The target is an ATP synthase F1 delta/epsilon subunit N-terminal domain-containing protein from Kiritimatiellales: MAKLLRVKLITPQEVAFDGTAVAVTIPAETGEMQVYQGHIPVLARIIKGIIRIENSKTFVVCFQADEGFFRVTPDEVSLLVDQVTPMSSGRS

The starting binder was a nanobody of 124 residues: QVQLVESGGGLVQAGDSLRVSCAGSGFIFRNRILGWFRQAPGKEREFVASIYFNGDTNYADSVRGRFTISRDNAESMMYLQMNSLKPEDTAVYYCAAGRYGLGETSPAERYDYWGQGTQVTVSS

Predicted starting complex, target first:
């Protein structure tokens, strides 16, 4: 059984990220939130900030994001935001 | 609609330099991983070089030190400067664009948009 999340980061113009991750850090309206596989279901708003996707210990991708929404299930994170810009590569 | 269009290919002699270009349209260029691949007659398509949003680069060992990839996000252009060309560099060169997260097991799987290719021929 894999201990990974399936992650999609989507804007009206494109799919900016589509893959797996160990952890996702989200600038939620209630405060910064970090999600791992097995997290209880959540549907909430994203405020402008940085989305961090940790694909592995050595591979982290960050996006500057505008407002949006995200949905968490135990195995999936979907993030729907108005606009994103990549901030760094996942190279260590 | 997404388009990637290569240009600048041609016939050159061994030791010469050549610059190929790739123009992108129909997608947010600055948000993509960009790459060059090549395919010689009778061979599989192989990775040549890639470049991230922030300018970080990767090269195949066979071209490292001779080829330079670059991008101009404002103009939606990617370039491959090929110096010290060898007959072994003869191939159709393809530009490609991908999204983050794809293709963890293979460089080619990271790319979901591809150009038509431009021929580079290096004579001895």
């Amino acid at each position: 059984m894999a201990k990974l999340l399936r992650v999609k980061l989507i804007t009206p113009q494109e799919v900016a990220f589509d893959g797996t991750a160990v952890a996702v850090t989200i600038p939620a309206e209630t405060g910064e939130m970090q999600v791992y596989q097995g997290h209880i279901p959540v549907l909430a708003r994203i405020i402008k900030g940085i989305i961090r996707i940790e694909n592995s210990k050595t591979f982290v991708v960050c996006f500057q994001a505008d407002e949006g929404f995200f949905r968490v299930t135990p195995d999936e994170v979907s993030l729907l935001v108005d606009q994103v810009t990549p901030m760094s590569s996942g190279r260590s | 609609q997404v388009q990637l269009v290569e240009s600048g290919g041609g016939l050159v002699q061994a030791g010469d330099s050549l610059r190929v270009s790739c123009a992108g349209s129909g997608f947010i260029f600055r948000n993509r991983i960009l790459g060059w691949f090549r395919q010689a007659p009778g061979k599989e398509r192989e990775f040549v070089a890639s470049i991230y949003f922030n300018g970080d680069t990767n090269y195949a060992d066979s071209v490292r030190g001779r080829f330079t990839i670059s991008r101009d996000n404002a103009e939606s252009m990617m370039y491959l400067q090929m110096n010290s060309l060898k007959p072994e560099d003869t191939a159709v060169y393809y530009c490609a664009a991908g999204r983050y997260g794809l293709g963890e097991t293979s460089p080619a799987e990271r790319y979901d948009y591809w150009g038509q290719g431009t021929q580079v021929t290096v004579s001895s």

The site lay on the target's strands, around E14 to D18 and P86. Binder N31 and R32, in the CDR1 loop, made polar contacts with target E14, while F53 in CDR2 rested on target P86. From CDR3, R99 paired with target D18, and Y100 lay against target F17, V61, F63 and P86.

All structures and binding changes here were computed, reflecting a model's judgment of each variant's interface, and none was measured. Each step altered the parent sequence, meaning the best design up to then. Substitutions always refer to the binder, and numbering is sequential along each chain.

## Step 1: E104Y

E104Y, in CDR3, was predicted to weaken binding. The glutamate had hydrogen-bonded to target N55, and with tyrosine the model could not place the nanobody reliably. Losing that bond or adding a bulky ring may have been responsible.

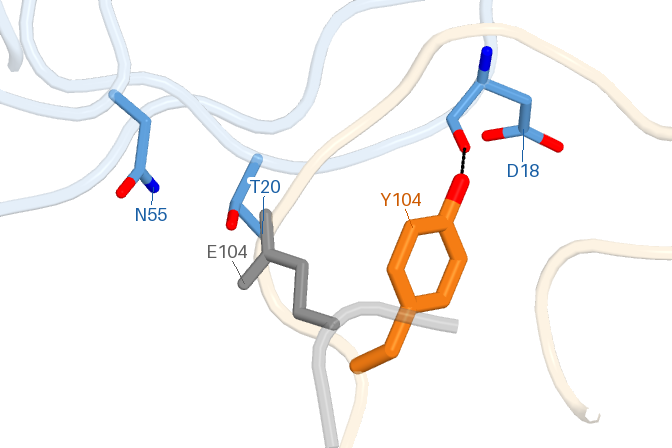
E104Y near target D18, T20 and N55, with the old side chain gray, the new one orange and target residues blue. Only one of the repeated predictions is pictured each time, with dashes for its possible hydrogen bonds; the discussion ignores those that don't recur across predictions.

## Step 2: G98R and E104Y

Combining G98R with E104Y, both in CDR3, also ranked worse than the parent sequence. G98 had made no lasting target contact, and the variant's placement was again uncertain. Arginine did not rescue the tyrosine substitution, and the starting sequence was retained.

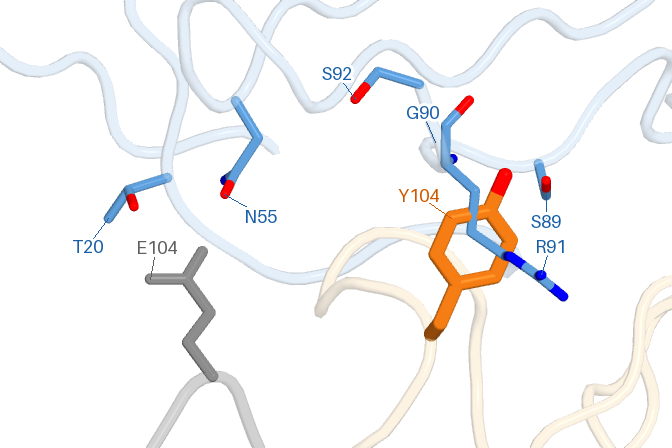
E104Y overlaid on the parent pose, near target T20, N55 and S89 to S92.

## Step 3: F53D and R99G

The calculation disfavored F53D in CDR2 together with R99G in CDR3. The pair removed a ring from target P86 and an arginine that had lain against target V15 and formed a salt bridge with D18. No dependable pose emerged, and either loss could have contributed.

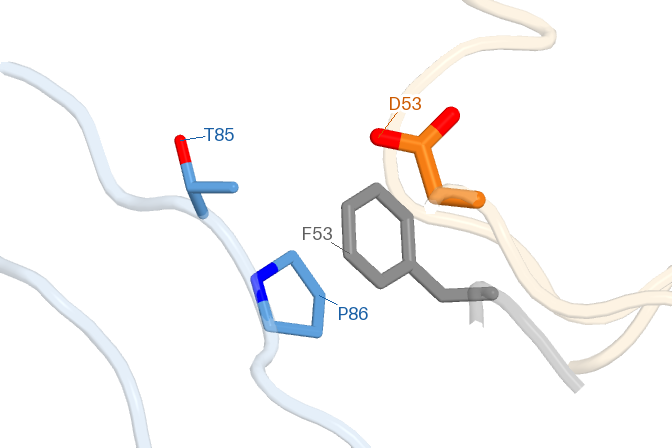
F53D beside target T85 and P86.

## Step 4: I33V and R99P

I33V in CDR1 with R99P in CDR3 was predicted to strengthen binding. Neither residue at position 33 had a steady target contact. Proline gave up the salt bridge to target D18 but fitted against V15, F17 and D18. The pose shifted, and binder N31 stopped packing against target E14.

Proline restricts the backbone and offers a compact nonpolar surface, which may have suited this strand, although its effect was not separated from that of valine. Both substitutions entered the parent sequence.

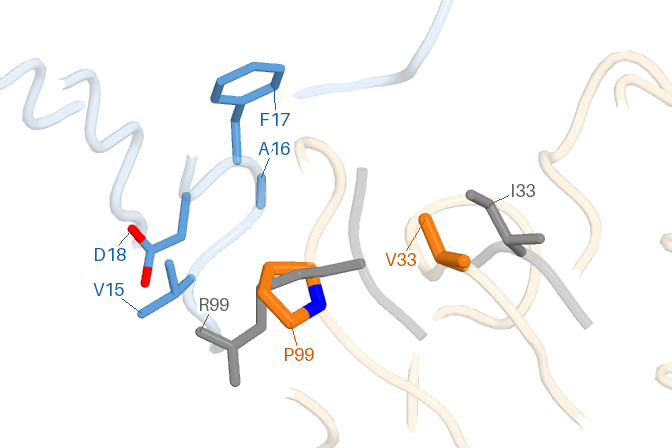
R99P and I33V, with target V15, A16, F17 and D18.

## Step 5: I28V and R30Y

Two CDR1 substitutions, I28V and R30Y, ranked far worse. I28 had only grazed target E14, whereas R30 had leaned on target T85 and hydrogen-bonded to the backbone of P86. The variant had no reliable pose. Losing the arginine's long, flexible hydrogen-bond donor is the more plausible cause, but it was not tested alone.

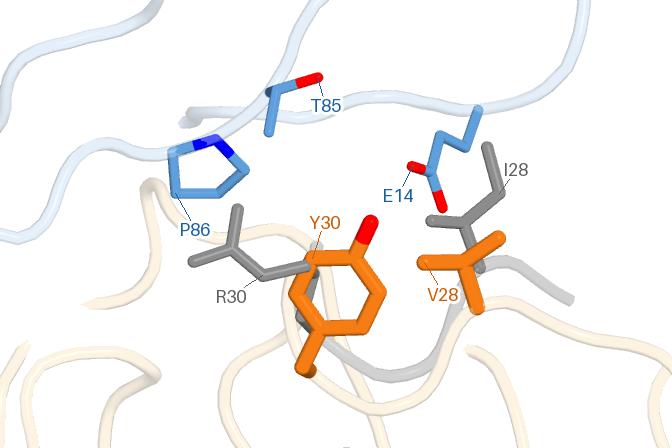
R30Y and I28V overlaid on the parent pose, with target E14, T85 and P86.

## Step 6: R32K and N54D

R32K in CDR1 and N54D in CDR2 were favored by the calculation. Arginine had formed a salt bridge with target E14 and a hydrogen bond to the V15 backbone, while lysine only brushed those residues. Position 54 went from glancing contact with target S88 and R91 to hydrogen bonds with the side chain and backbone of S89. Binder N31 also regained its packing against E14.

Aspartate is a good hydrogen-bond acceptor, and its new bonds may have outweighed the losses at position 32. Both substitutions were carried forward.

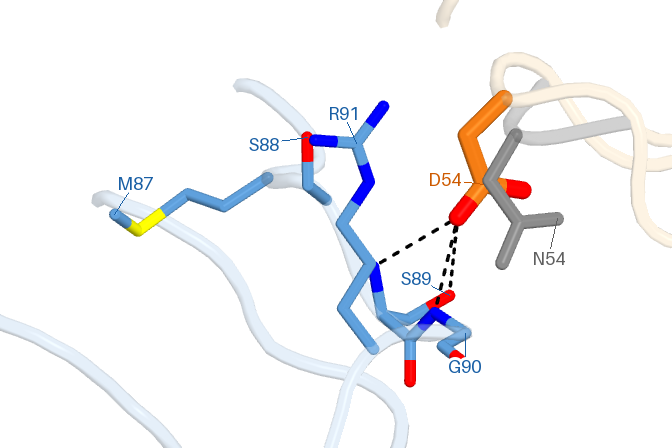
N54D beside target M87 to R91.

## Step 7: G98R

On its own, G98R in CDR3 was predicted to weaken binding greatly. Neither residue held a target contact, so contacts do not explain the result. Glycine allows tight spacing and unusual backbone angles, which the loop may have needed.

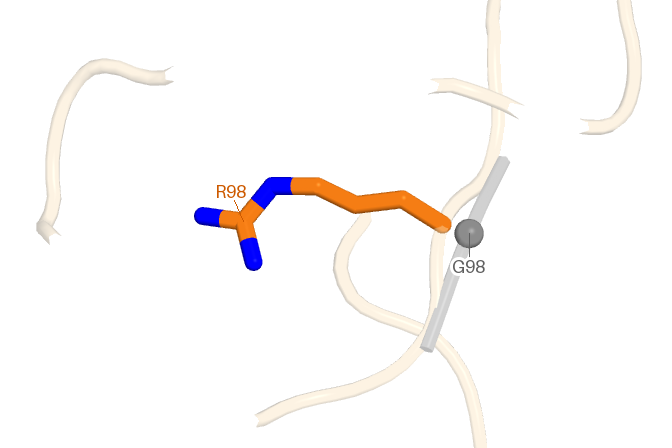
G98R, with no target residue close enough to draw.

## Step 8: E104Y and P107K

The CDR3 pair E104Y and P107K was strongly disfavored. Neither position engaged the target before or after. Elsewhere, binder I28 gained packing with target E14, K32 a salt bridge to E14, and P99 packing with A16. These gains leave the decline unexplained and show that added contacts need not improve a prediction.

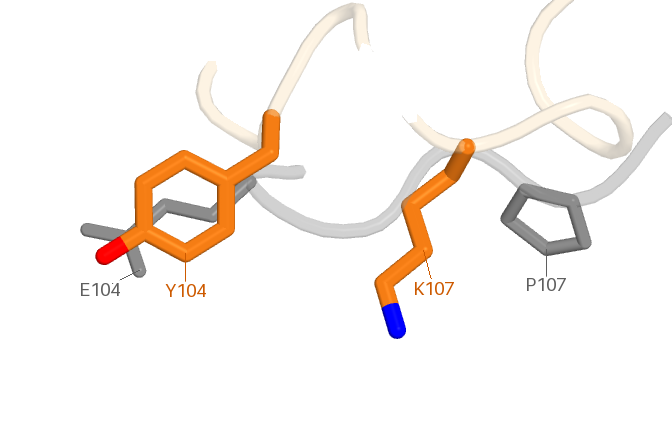
E104Y and P107K, with no target residue within drawing range.

## Step 9: D54N, D56Y, Y100K and G101R

A variant with D54N and D56Y in CDR2 and Y100K and G101R in CDR3 ranked far worse. D54 had bonded to target S89, while D56 and G101 had touched the target only lightly. Y100 had made backbone hydrogen bonds with target A16 and D18 and packed against F17, F63 and P86.

No convincing pose remained. Lysine would put a charge on that nonpolar patch, a likely penalty, though any of the four substitutions could have contributed.

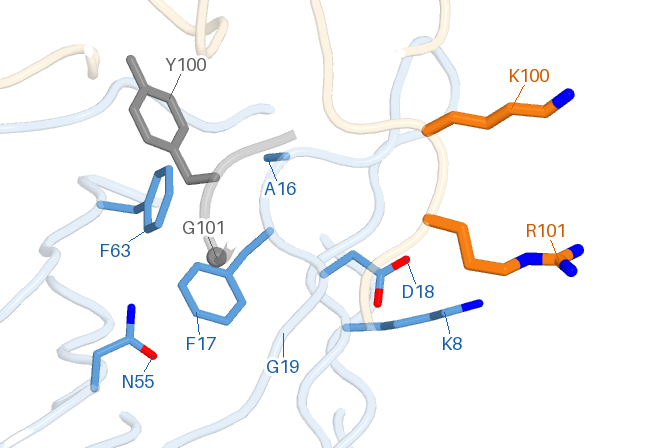
Y100K and G101R overlaid on the parent pose, near target A16 to G19 and F63.

## Step 10: K32R and E104Y

K32R in CDR1 with E104Y in CDR3 was predicted to weaken binding. Arginine restored the salt bridge with target E14 and the hydrogen bond to the V15 backbone, while position 104 had no steady contact either way. The contacts do not account for the decline. Step 1 casts suspicion on the tyrosine, but that involved a different parent sequence.

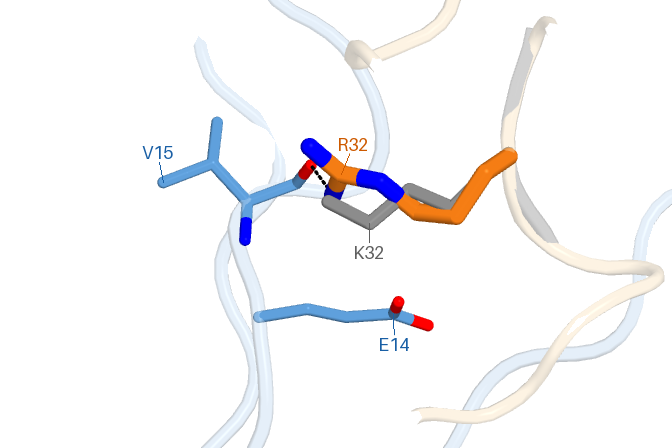
K32R beside target E14 and V15.

## Step 11: F53L, D54K, P99Y and R110Y

The calculation strongly disfavored F53L and D54K in CDR2 combined with P99Y and R110Y in CDR3. All four positions had engaged the target: F53 along P86 to S88, D54 at S89, P99 against V15, F17 and D18, and R110 through a salt bridge and a hydrogen bond to the D18 backbone. The variant could not be placed with confidence. With charge and shape altered in both loops, no single cause can be assigned.

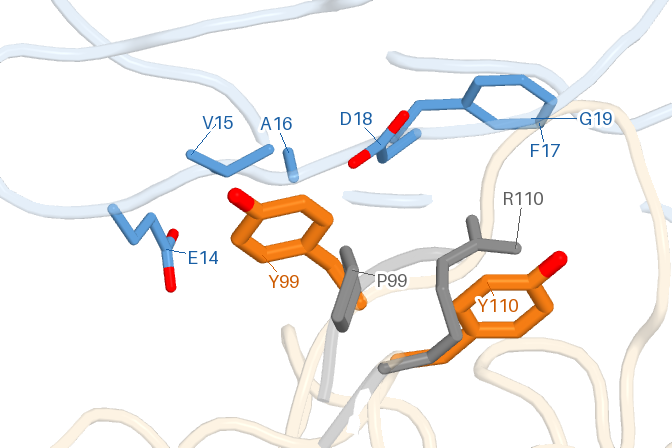
P99Y and R110Y overlaid on the parent pose, along target E14 to G19.

## Step 12: T57A

T57A, in CDR2, ranked better and joined the parent sequence. Neither threonine nor alanine made a steady target contact. The gain belonged to this substitution alone, but its cause was unclear; the smaller side chain may have changed how the loop sat.

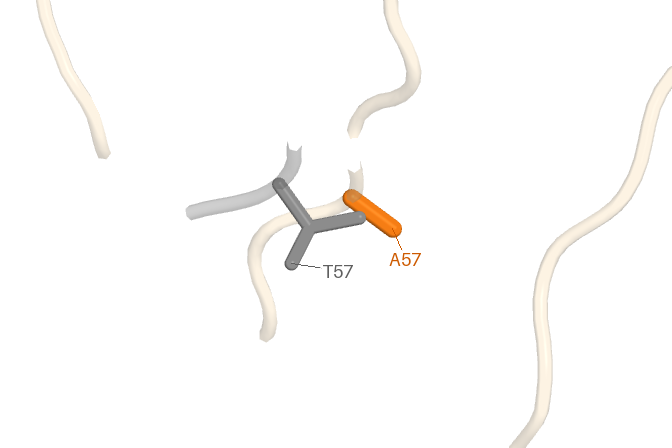
T57A, with no target residue near enough to show.

## Step 13: E104Y and D112N

Binding was predicted to weaken with E104Y and D112N, both in CDR3. Position 104 lost a slight touch on target K57, and position 112 had no lasting contact in either form. Two negative charges were removed, but the small change in contacts offers little explanation.

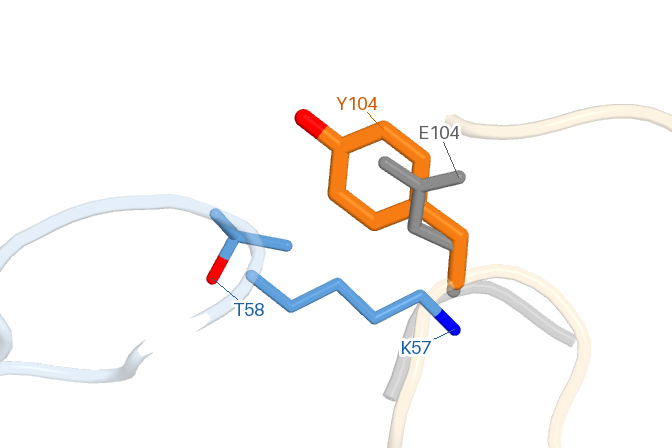
E104Y near target K57 and T58.

## Step 14: K32R, Y52T, D54F and N58D

K32R in CDR1, joined by Y52T, D54F and N58D in CDR2, was favored. Arginine kept lysine's hydrogen bond to the target V15 backbone and added a salt bridge with E14. Position 52 exchanged packing on target F59 for a hydrogen bond to S89. D54, by then only skimming target S88 and S89, became a phenylalanine lying along P86 to S89. Position 58 made no steady contact before or after.

Binder R30 gained packing with target P86, and R110 packed against D18 while coming close to the like-charged R6. Binder F53 left P86, and N31 lost its packing on E14 and its hydrogen bond to the V84 backbone.

One reading is that F54 took over the covering of P86 while the small hydroxyl side chain of T52 satisfied S89. The substitutions were not tested separately, and all four were carried forward.

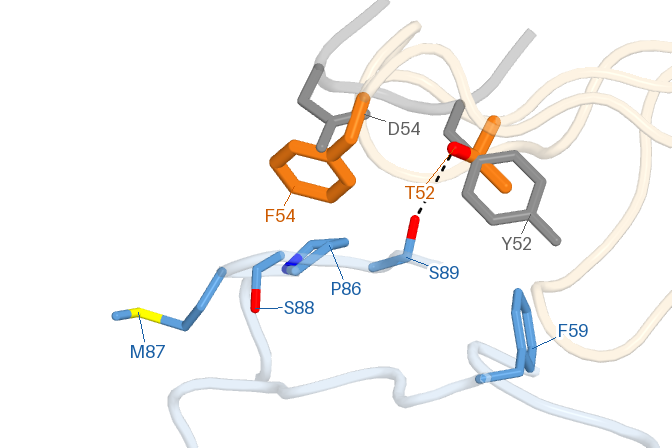
D54F and Y52T, with target F59 and P86 to S89.

## Step 15: Y100I and G101A

Y100I and G101A, in CDR3, were predicted to weaken binding sharply. Y100 had paired with the backbone of target A16 and D18 and covered F17, V61, F63 and P86, while G101 had brushed F17 to G19. The new pose was unreliable.

Isoleucine is nonpolar but lacks a broad ring, so this step and step 9 both suggest that the patch suits an aromatic residue. Both also replaced G101, however, so the glycine may have mattered too.

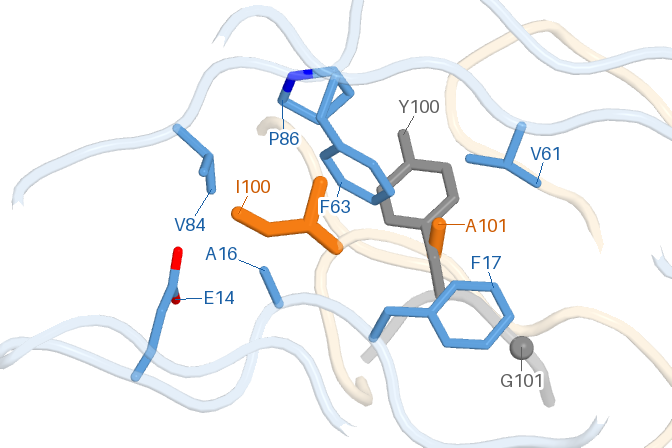
Y100I and G101A overlaid on the parent pose, near target F17, V61, F63 and P86.

## Step 16: R32Q and F54N

R32Q in CDR1 with F54N in CDR2 ranked far worse, and the model found no trustworthy pose. Neutral glutamine could not reproduce the salt bridge to target E14, and asparagine offered less surface for P86 to S89. Earlier parent sequences had managed without the bridge or without the ring, so the combined loss or the remodelled CDR2 may have made the difference.

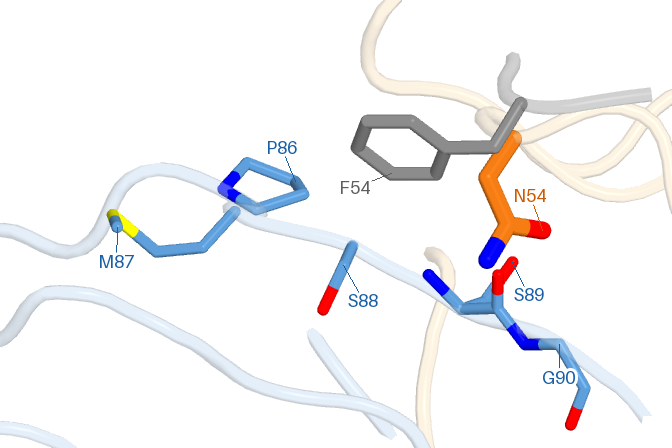
F54N overlaid on the parent pose, beside target P86 to G90.

## Step 17: T52S, F54D, T105E and R110A

T52S and F54D in CDR2, with T105E and R110A in CDR3, were heavily disfavored, and placement was uncertain. Serine kept a hydroxyl that might have bonded to target S89, and T105 had made no steady contact. The clearer losses were the ring on target P86 to S89 and the salt bridge to D18. Aspartate at position 54 had been part of a favored variant in step 6, so its value may depend on its neighbors.

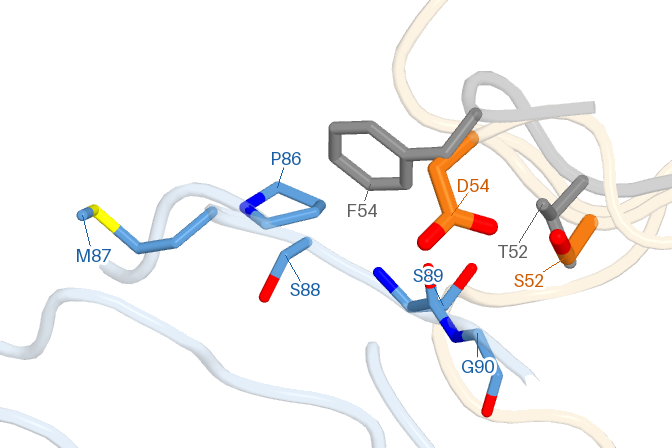
F54D and T52S overlaid on the parent pose, beside target P86 to G90.

## The resulting design

The best design came from step 14: QVQLVESGGGLVQAGDSLRVSCAGSGFIFRNRVLGWFRQAPGKEREFVASITFFGDADYADSVRGRFTISRDNAESMMYLQMNSLKPEDTAVYYCAAGPYGLGETSPAERYDYWGQGTQVTVSS

It carried I33V, Y52T, N54F, T57A, N58D and R99P, with position 32 back at arginine. It ranked far better than the start, and its interface was predicted with confidence.

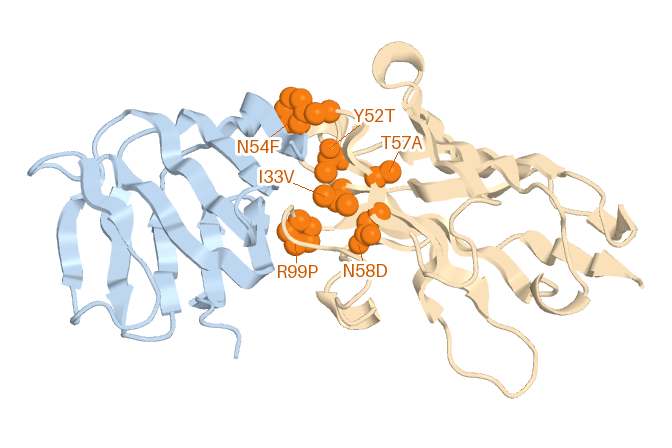
The final complex, with the target pale blue, the binder pale orange and side chains that differ from the start as orange spheres.

## What the target wants

Along the target's E14 to D18 strand, the predictions favored hydrogen-bond donors and positive charge for the acidic residues: binder N31 and R32 at E14, and R110 at D18. Compact P99 lay against the strand, and Y100 paired with its backbone while setting an aromatic ring on target F17, V61, F63 and P86.

Along target P86 to G90, they favored packing combined with hydrogen bonds. Binder R30 donated a bond to the P86 backbone, F54 supplied a broad nonpolar face, and the small polar T52 and D56 bonded to S89, with D56 also reaching the G90 backbone. Most of these preferences were inferred from grouped substitutions.

Single substitutions supported alanine at binder position 57 and argued against arginine at 98 and tyrosine at 104. The predictions also favored leaving the Y100 and G101 pair intact and avoiding the removal of several anchoring side chains at once.